# Reading a nanobody interface with a DUF4240 protein

The starting design was a nanobody (VHH) of 119 residues, set against a DUF4240 domain-containing protein from Micromonosporaceae. All structures and changes in binding described here were predicted by computation, not measured.

Target sequence: MEQDAFWRLIGTMGAEPDDEAIERLADELATRPASEIVAFADQLAFALHALDTRAHARAARARGDWFLYVRCAAVCAGRATYEQILAEPKKLRRFALRDAEPLLSVAPNAYERSAGAGWHHESPVSYESGSNIAGWGGPHEADRLPLWLRLLAFVLRPFFRNRPDPDEG

Starting nanobody: EVQLVESGGGVVQPGGSLRLSCAASGSISSINLMAWYRQAPGKQRELVALIASDGSTFSADSVKGRFTISRVNAKDTVYLQMNSLRPEDTALYYCYMRQRVGYTYTTYWGQGTLVTVSS

Predicted starting complex, target first:
């Protein structure tokens, strides 16, 4: 499934889909070959992974699973809005109150309806929050608990007490 | 059928505090999201605060720093601590829980508890 086909399917839900609209997308996707269902899952994972950055998390004031659900809402808004948010992370802020987690179930549900088998596919990238290492400013961001510049905090200078990164709590 | 039961609503003066609670009437396995919504007269229902299964929380800007959501581990119970209450916080407050089993989602709503903030 190419990007254009992915975004066409997303567009069928409308910009602010309810659970019924997301369920109808799963029904539509279930009419397609299993290879297209898998490709939909991969396109979704790429789109979500691209939004998994410190700048997007800070804009949404969200972390962890909630940040994932907010990124799902940005995808549901459609290609034009998604591309604006990708280019301008601050635009994710208006989605900070939206939970679109059910989008993650579209491909698994469609696959089980079409193939009658369990879903075991893993996409080339993870959509989990923090998994896009480059988007978080380097390889050690997820490992440093709870301090992103914690080494300076240990230098024993009161003026260098850094707050924890918001997304690391 | 499992039902959500809210409590803790009432009438309070501006600057006062209330604690809302919500419990399921039975066991709901695999709850992955708990939340509080509110609806003021003549307005649409809006999200107030939520807590996800990984313990991450979110609050609407209008209540941030004043309201705190929490849950009791091993129980299907969620709380909303509301401090520094304002007249604009007057609304029906609804409990919400979402269950996920595999790839099937089930949502549960409470009937609402009224919070009135007036002098």
């Amino acid at each position: 499934m190419e990007q254009d086909a992915f975004w066409r399917l997303i567009g069928t839900m409308g910009a602010e889909p309810d659970d019924e609209a997301i369920e109808r997308l799963a029904d539509e996707l279930a009419t397609r070959p299993a290879s297209e269902i898998v490709a939909f899952a991969d396109q979704l994972a790429f789109a979500l992974h691209a939004l998994d950055t410190r700048a997007h998390a800070r804009a949404a004031r969200a972390r962890g699973d909630w940040f994932l659900y907010v990124r799902c809402a940005a995808v549901c808004a459609g290609r034009a809005t998604y591309e604006q948010i990708l280019a301008e992370p601050k635009k994710l802020r208006r989605f900070a109150l939206r939970d679109a987690e059910p989008l993650l179930s579209v491909a698994p549900n469609a696959y089980e309806r079409s193939a009658g088998a369990g879903w075991h596919h893993e996409s080339p990238v993870s959509y989990e929050s923090g998994s896009n290492i480059a988007g978080w400013g380097g390889p050690h961001e997820a490992d440093r608990l709870p301090l992103w510049l914690r080494l300076l905090a240990f230098v024993l200078r009161p003026f260098f007490r850094n707050r924890p990164d918001p997304d690391e709590g | 059928e499992v039902q959500l039961v809210e409590s803790g609503g009432g009438v309070v003066q501006p600057g006062g505090s209330l604690r809302l609670s919500c419990a399921a009437s039975g066991s709901i396995s695999s709850i992955n999201l708990m939340a509080w919504y509110r609806q003021a007269p003549g307005k649409q229902r809006e999200l107030v605060a939520l807590i996800a299964s990984d313990g991450s929380t979110f609050s609407a800007d209008s209540v941030k720093g004043r309201f705190t959501i929490s849950r009791v581990n091993a129980k299907d119970t969620v709380y909303l601590q509301m401090n520094s209450l304002r007249p604009e916080d007057t609304a029906l407050y609804y409990c919400y829980m979402r269950q996920r089993v595999g790839y099937t989602y089930t949502t549960y709503w409470g009937q609402g508890t009224l919070v009135t903030v007036s002098s």

Numbering runs sequentially along each chain, without an antibody scheme. The binder's CDR2 lay against target R63, D65 and W66, while CDR1 reached target E101. CDR3 met target D99 and E101 and extended along the helix bearing P102, S105, P108 and N109. In the binder's framework, L47 touched target W66 and L97, and D61 paired with target R61 and R93.

Each variant was built on and compared with the reference, the best design up to that point. Edits always name binder residues.

## The CDR2 and CDR3 contacts

The first variant was D54K/R100Y/Y105I. Binder D54 had hydrogen-bonded to the backbone of target D65, R100 had grazed target E101, and Y105 had hydrogen-bonded to E101 while resting on P102 and S105. By the score, the variant was far inferior. It had no reliable pose. The loss of two hydrogen-bonding side chains may have mattered, but the edits could not be judged separately.

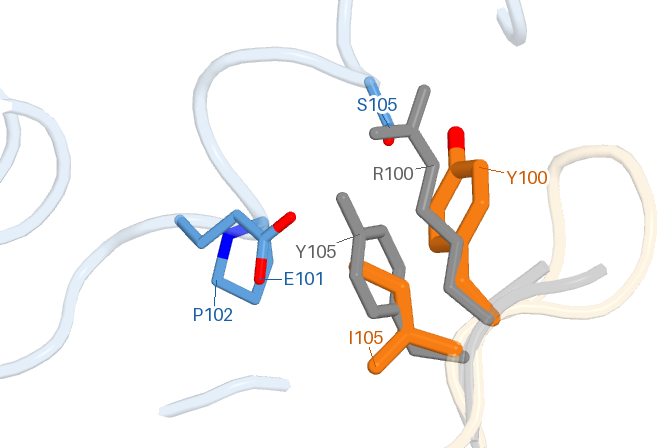
Y105I and R100Y are overlaid on the reference pose near target E101, P102 and S105, with old side chains gray, new ones orange and target residues blue. Dashes in these pictures mark polar contacts in a single prediction; a bond that most other predictions lack is treated as absent in the text.

In S56D/R98V/R100K, the edits replaced a serine lying against target R63, an arginine salt-bridged to target D99 and E101, and the lightly engaged R100. This variant also scored as far inferior, and could not be placed with confidence. Removing a positive charge from between two acids was one plausible cause.

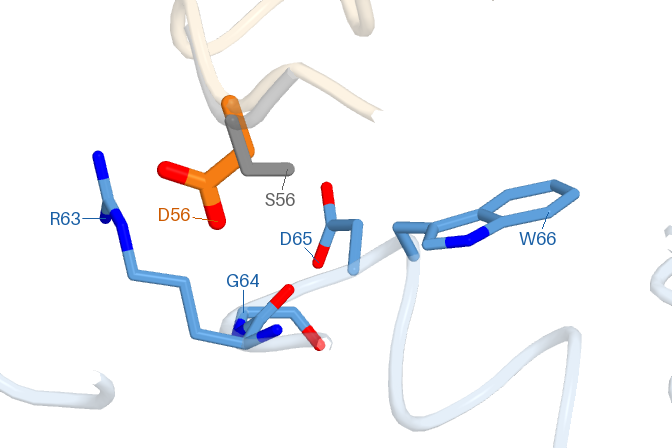
S56D is overlaid on the reference pose beside target R63, G64, D65 and W66.

L50F/S56R/Y103R changed the binder's contacts with target W66, with R63, and with the S105/P108/W119 patch, respectively. The result was far inferior to the reference. No dependable pose emerged. Arginine at 56 might have been repelled by target R63, and arginine at 103 gave up an aromatic ring, but neither effect was isolated.

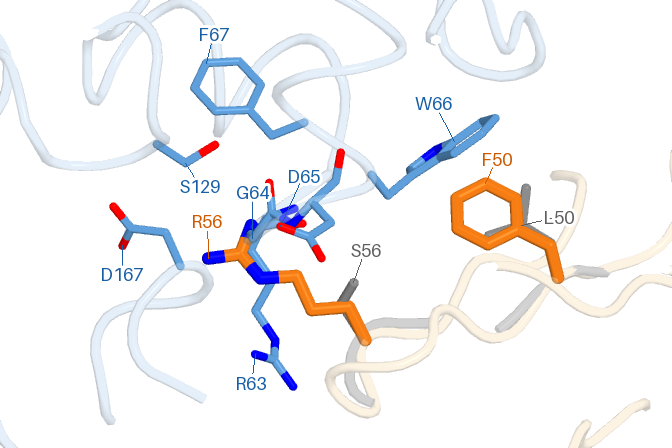
S56R and L50F are overlaid on the reference pose near target R63, D65, W66 and F67.

R98V was then tried alone, removing the arginine that bridged target D99 and E101. The score put it far below the reference. This one edit was enough to leave the pose uncertain. Valine is short and uncharged, so the result suggested that the design depended on a long, basic side chain reaching those acids.

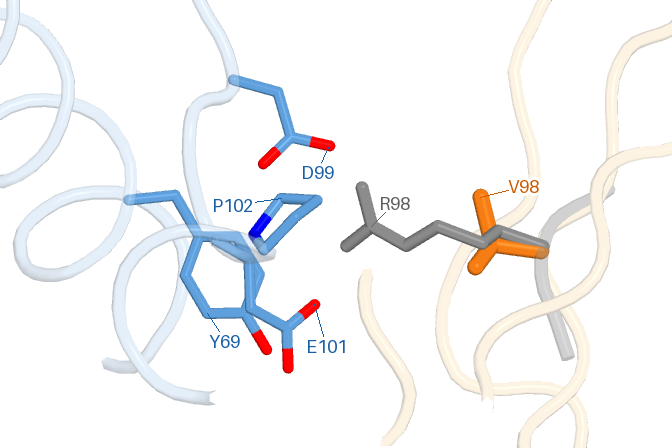
R98V is overlaid on the reference pose near target Y69, D99, E101 and P102.

N32S/R98I/Y105I altered three partners of target E101: binder N32 and Y105 had hydrogen-bonded to it, and R98 had formed a salt bridge. The variant proved far inferior. Again there was no trustworthy pose. Isoleucine can offer neither interaction, which fitted the R98V result, although the serine's share was unknown.

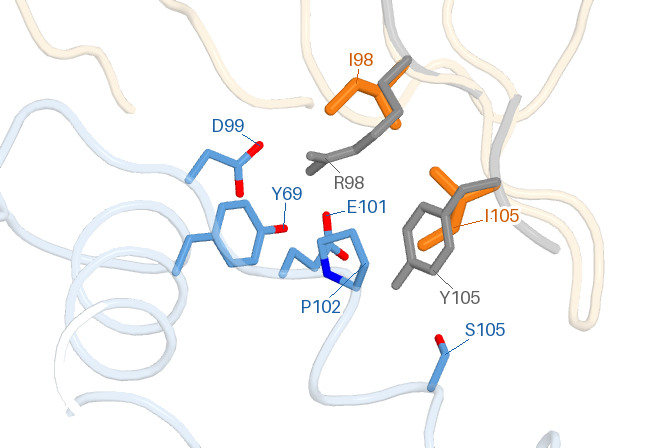
Y105I and R98I are overlaid on the reference pose near target D99, E101, P102 and S105.

## CDR1 and the acids D99 and E101

L33R replaced a leucine that had only brushed target D99. It was far superior by the score and became the reference. The new arginine formed salt bridges with target D99 and E101, and the pose shifted. Binder Y96 gained a hydrogen bond to target D19, Y103 spread onto target N109 and E112, and D54 lost touch with target D65. A second positive charge probably suited the acidic patch, though the repositioning may also have helped.

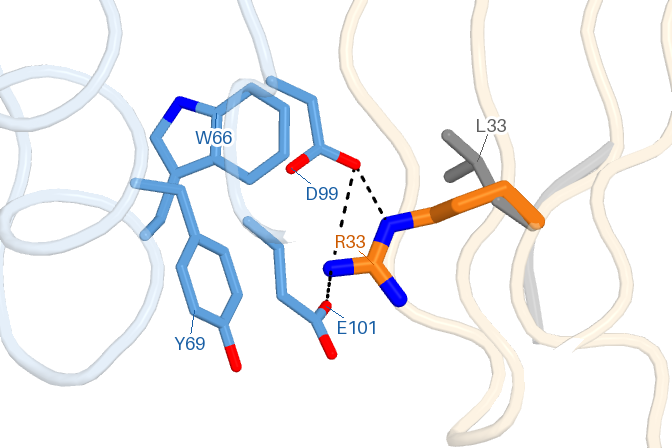
L33R is shown near target W66, Y69, D99 and E101, with the old binder laid onto the new pose.

Next came N32S/M34S/F58A. In the reference, binder N32 only skimmed target E101, M34 had no lasting contact, and F58 lay on target W66. This variant scored as superior, and all three edits were carried forward.

Binder S32 hydrogen-bonded to target E101, A58 still touched W66, and S34 made no steady contact. The pose moved again, letting binder S53 and D54 hydrogen-bond to target D65, at the expense of the R33 bridge to target E101 and the links to target D19. Smaller side chains may have let CDR2 settle more closely, but no single edit could take the credit.

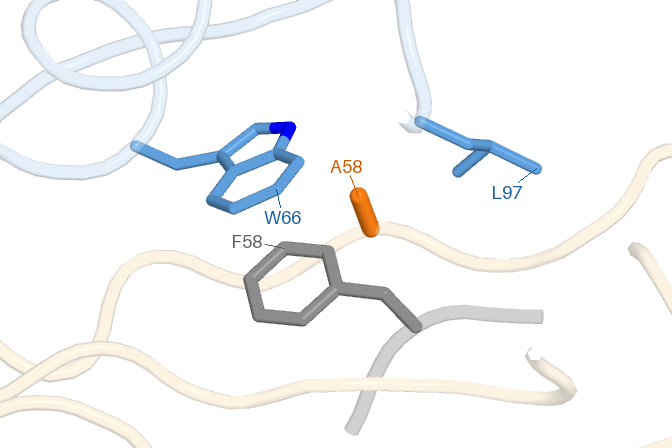
F58A is shown beside target W66 and L97.

## Along CDR3 and around D65 and W66

R98K/T107L exchanged the arginine bridging target D99 and E101, together with a threonine at the fringe of target D19. The outcome was far inferior. Binder K98 paired with target D19 and D99 instead, R33 and R100 picked up E101, and L107 remained marginal. With salt bridges still plentiful, the contacts did not explain the drop. Arginine's broad, flat charged group may have mattered beyond its charge, although T107L could have contributed.

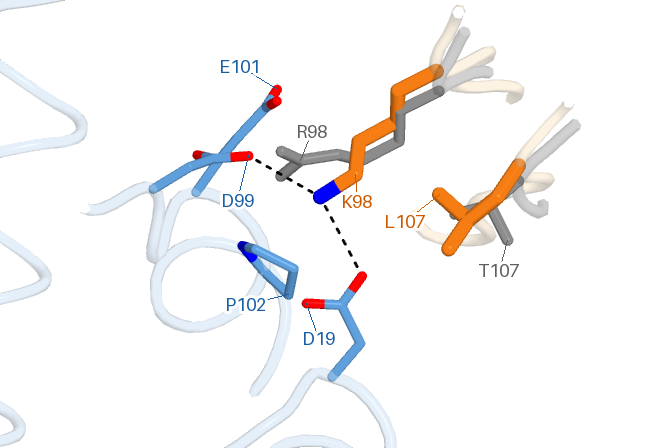
R98K and T107L are shown near target D19, D99, E101 and P102.

D54N/R100Y/Y105M followed. Binder D54 had lain against target G64 and D65, bonding to the latter's backbone. R100 had grazed target E101 and S105, while Y105 had covered E101, P102 and S105, with a hydrogen bond to S105. By the score, this was far inferior.

Binder Y100 touched target S105, and M105 reached target D19, E23 and P102. However, N54 had no stable partner, and binder S53 and S56 lost their hydrogen bonds. New contacts elsewhere, including those of binder R33 and Y96, apparently could not offset the loosened CDR2.

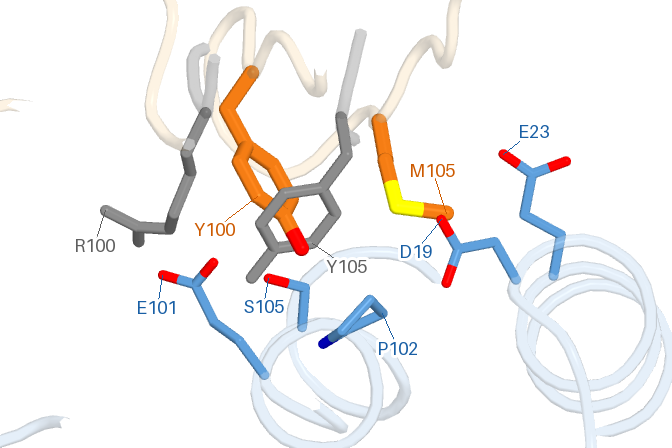
Y105M and R100Y are shown near target D19, E23, E101, P102 and S105.

L50Y/T107V changed a leucine resting on target W66 and the threonine near target D19. The variant came out far inferior. Binder Y50 still met W66 and V107 remained peripheral, but S56 let go of target R63 and Y103 stopped packing against target N109. The larger ring may have wedged the surfaces apart, though its effect was not tested alone.

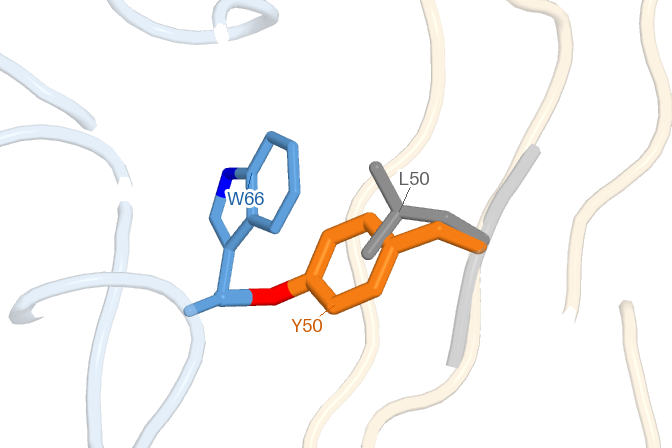
L50Y is shown beside target W66.

The single edit D54L removed the aspartate that touched target G64 and bonded to the backbone of D65, close to that residue's own negative charge. It was far inferior by the score. The leucine found no steady contact, the pose shifted, and binder S32, S53 and S56 lost hydrogen bonds. The aspartate's polar contact was probably worth more than the repulsion cost, perhaps because it held the loop in place.

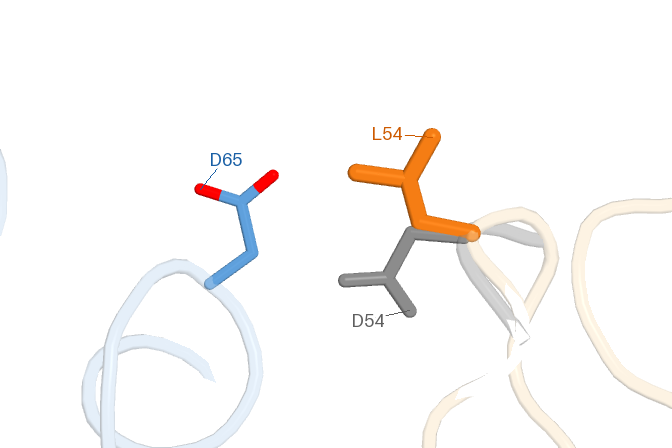
D54L is shown near target D65, with the old binder laid onto the new pose.

## Residues facing W66, D65 and E101

S32Y/L50W replaced the serine hydrogen-bonded to target E101 and the leucine against target W66. The score placed it far below the reference. No convincing pose was found. Crowding was a reasonable guess, since both side chains grew considerably and every variant with an aromatic residue at binder position 50 had fared poorly.

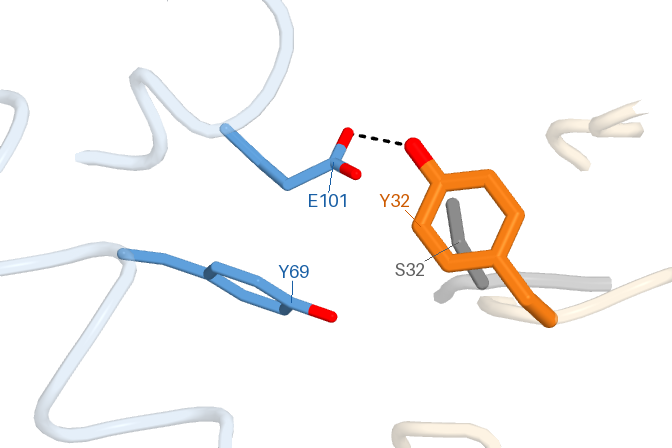
S32Y is shown near target Y69 and E101.

S53D/D54A changed two neighbours that both hydrogen-bonded to target D65. This pair was far inferior. Neither new residue held a contact, and in the shifted pose binder S32 and S56 lost their bonds, although R33 and Y96 gained partners. Moving the acid one position along evidently did not preserve its role, and D53 may have been repelled by target D65.

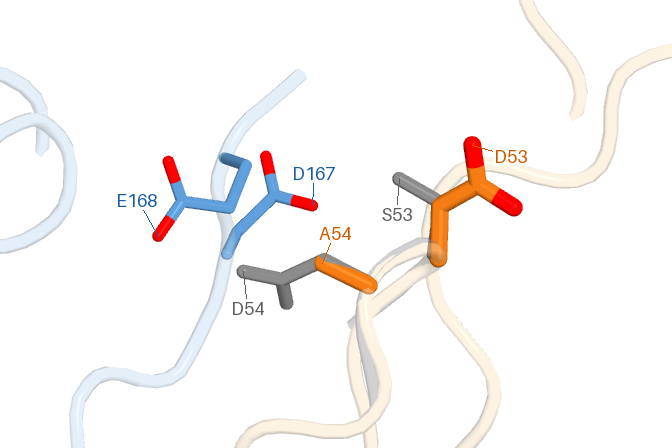
D54A and S53D are shown with target D167 and E168, with the old binder laid onto the new pose.

In S53E/R100H/Y103K, the old serine had bonded to target D65, and the arginine had grazed target E101 and S105. The tyrosine had spanned target S105, P108, N109, E112 and W119. The variant scored as far inferior and lacked a reliable pose. Another acid facing target D65, or the loss of that broad ring contact, could have been responsible.

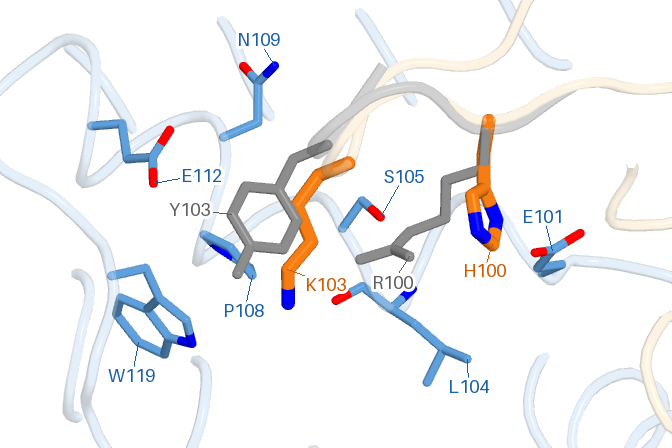
Y103K and R100H are overlaid on the reference pose near target E101, S105, P108, N109, E112 and W119.

R33L/R100K restored the original leucine in place of the arginine paired with target D99, and exchanged the arginine that skimmed target E101 and S105. It was superior by the score and became the reference.

Binder L33 now lay on target W66, while K100 remained peripheral. Binder A52 gained contacts with target D65 and W66, and the D54 backbone added a hydrogen bond to D65. Arginine at 33 had helped in the earlier setting, but after CDR2 moved, leucine may have fitted better beside the tryptophan. The contribution of R100K was not separated.

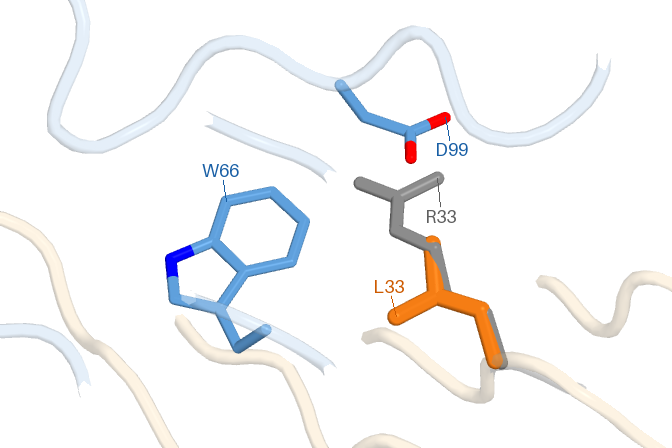
R33L is shown beside target W66 and D99.

## The interface as a whole

The best design overall carried N32S/M34S/F58A/R100K relative to the start. It was far superior to the starting design by the score, and its predicted interface was confident.

Best design: EVQLVESGGGVVQPGGSLRLSCAASGSISSISLSAWYRQAPGKQRELVALIASDGSTASADSVKGRFTISRVNAKDTVYLQMNSLRPEDTALYYCYMRQKVGYTYTTYWGQGTLVTVSS

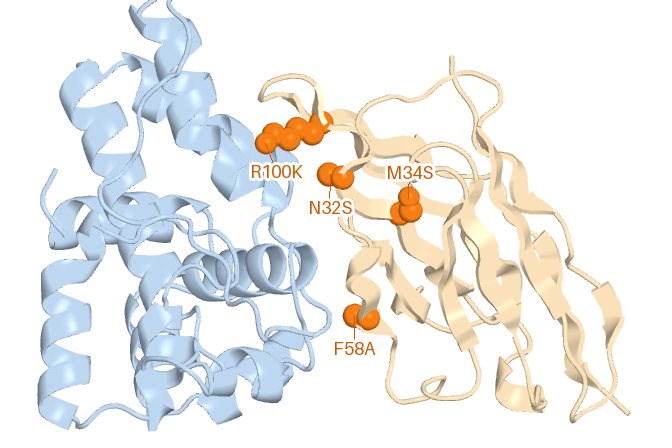
The whole final complex is shown with the target pale blue, the binder pale orange and side chains that differ from the start as orange spheres.

At target D99 and E101, the predictions favored arginine at binder position 98, supported by a small hydrogen-bonding residue at 32. Along the adjoining target helix they favored tyrosines at binder positions 103 and 105, although these were only replaced in combination with other edits.

Around target W66, the favored binder surface was compact and nonpolar: L33, L50, A52 and A58. The preference at 33 appeared to depend on the pose, with arginine useful when it reached both acids. Target R63 through W66 also drew hydrogen bonds from binder S53, D54 and S56, with the clearest evidence for keeping D54. Framework L47 on target L97, and framework D61 against target R61 and R93, persisted but were never varied.

The predictions argued against replacing binder R98 or D54 and, less directly, against aromatic bulk at 32 or 50, acids at 53, and charges at 56. They favored a close fit around target W66 that kept the neighbouring hydrogen bonds intact over simply adding salt bridges.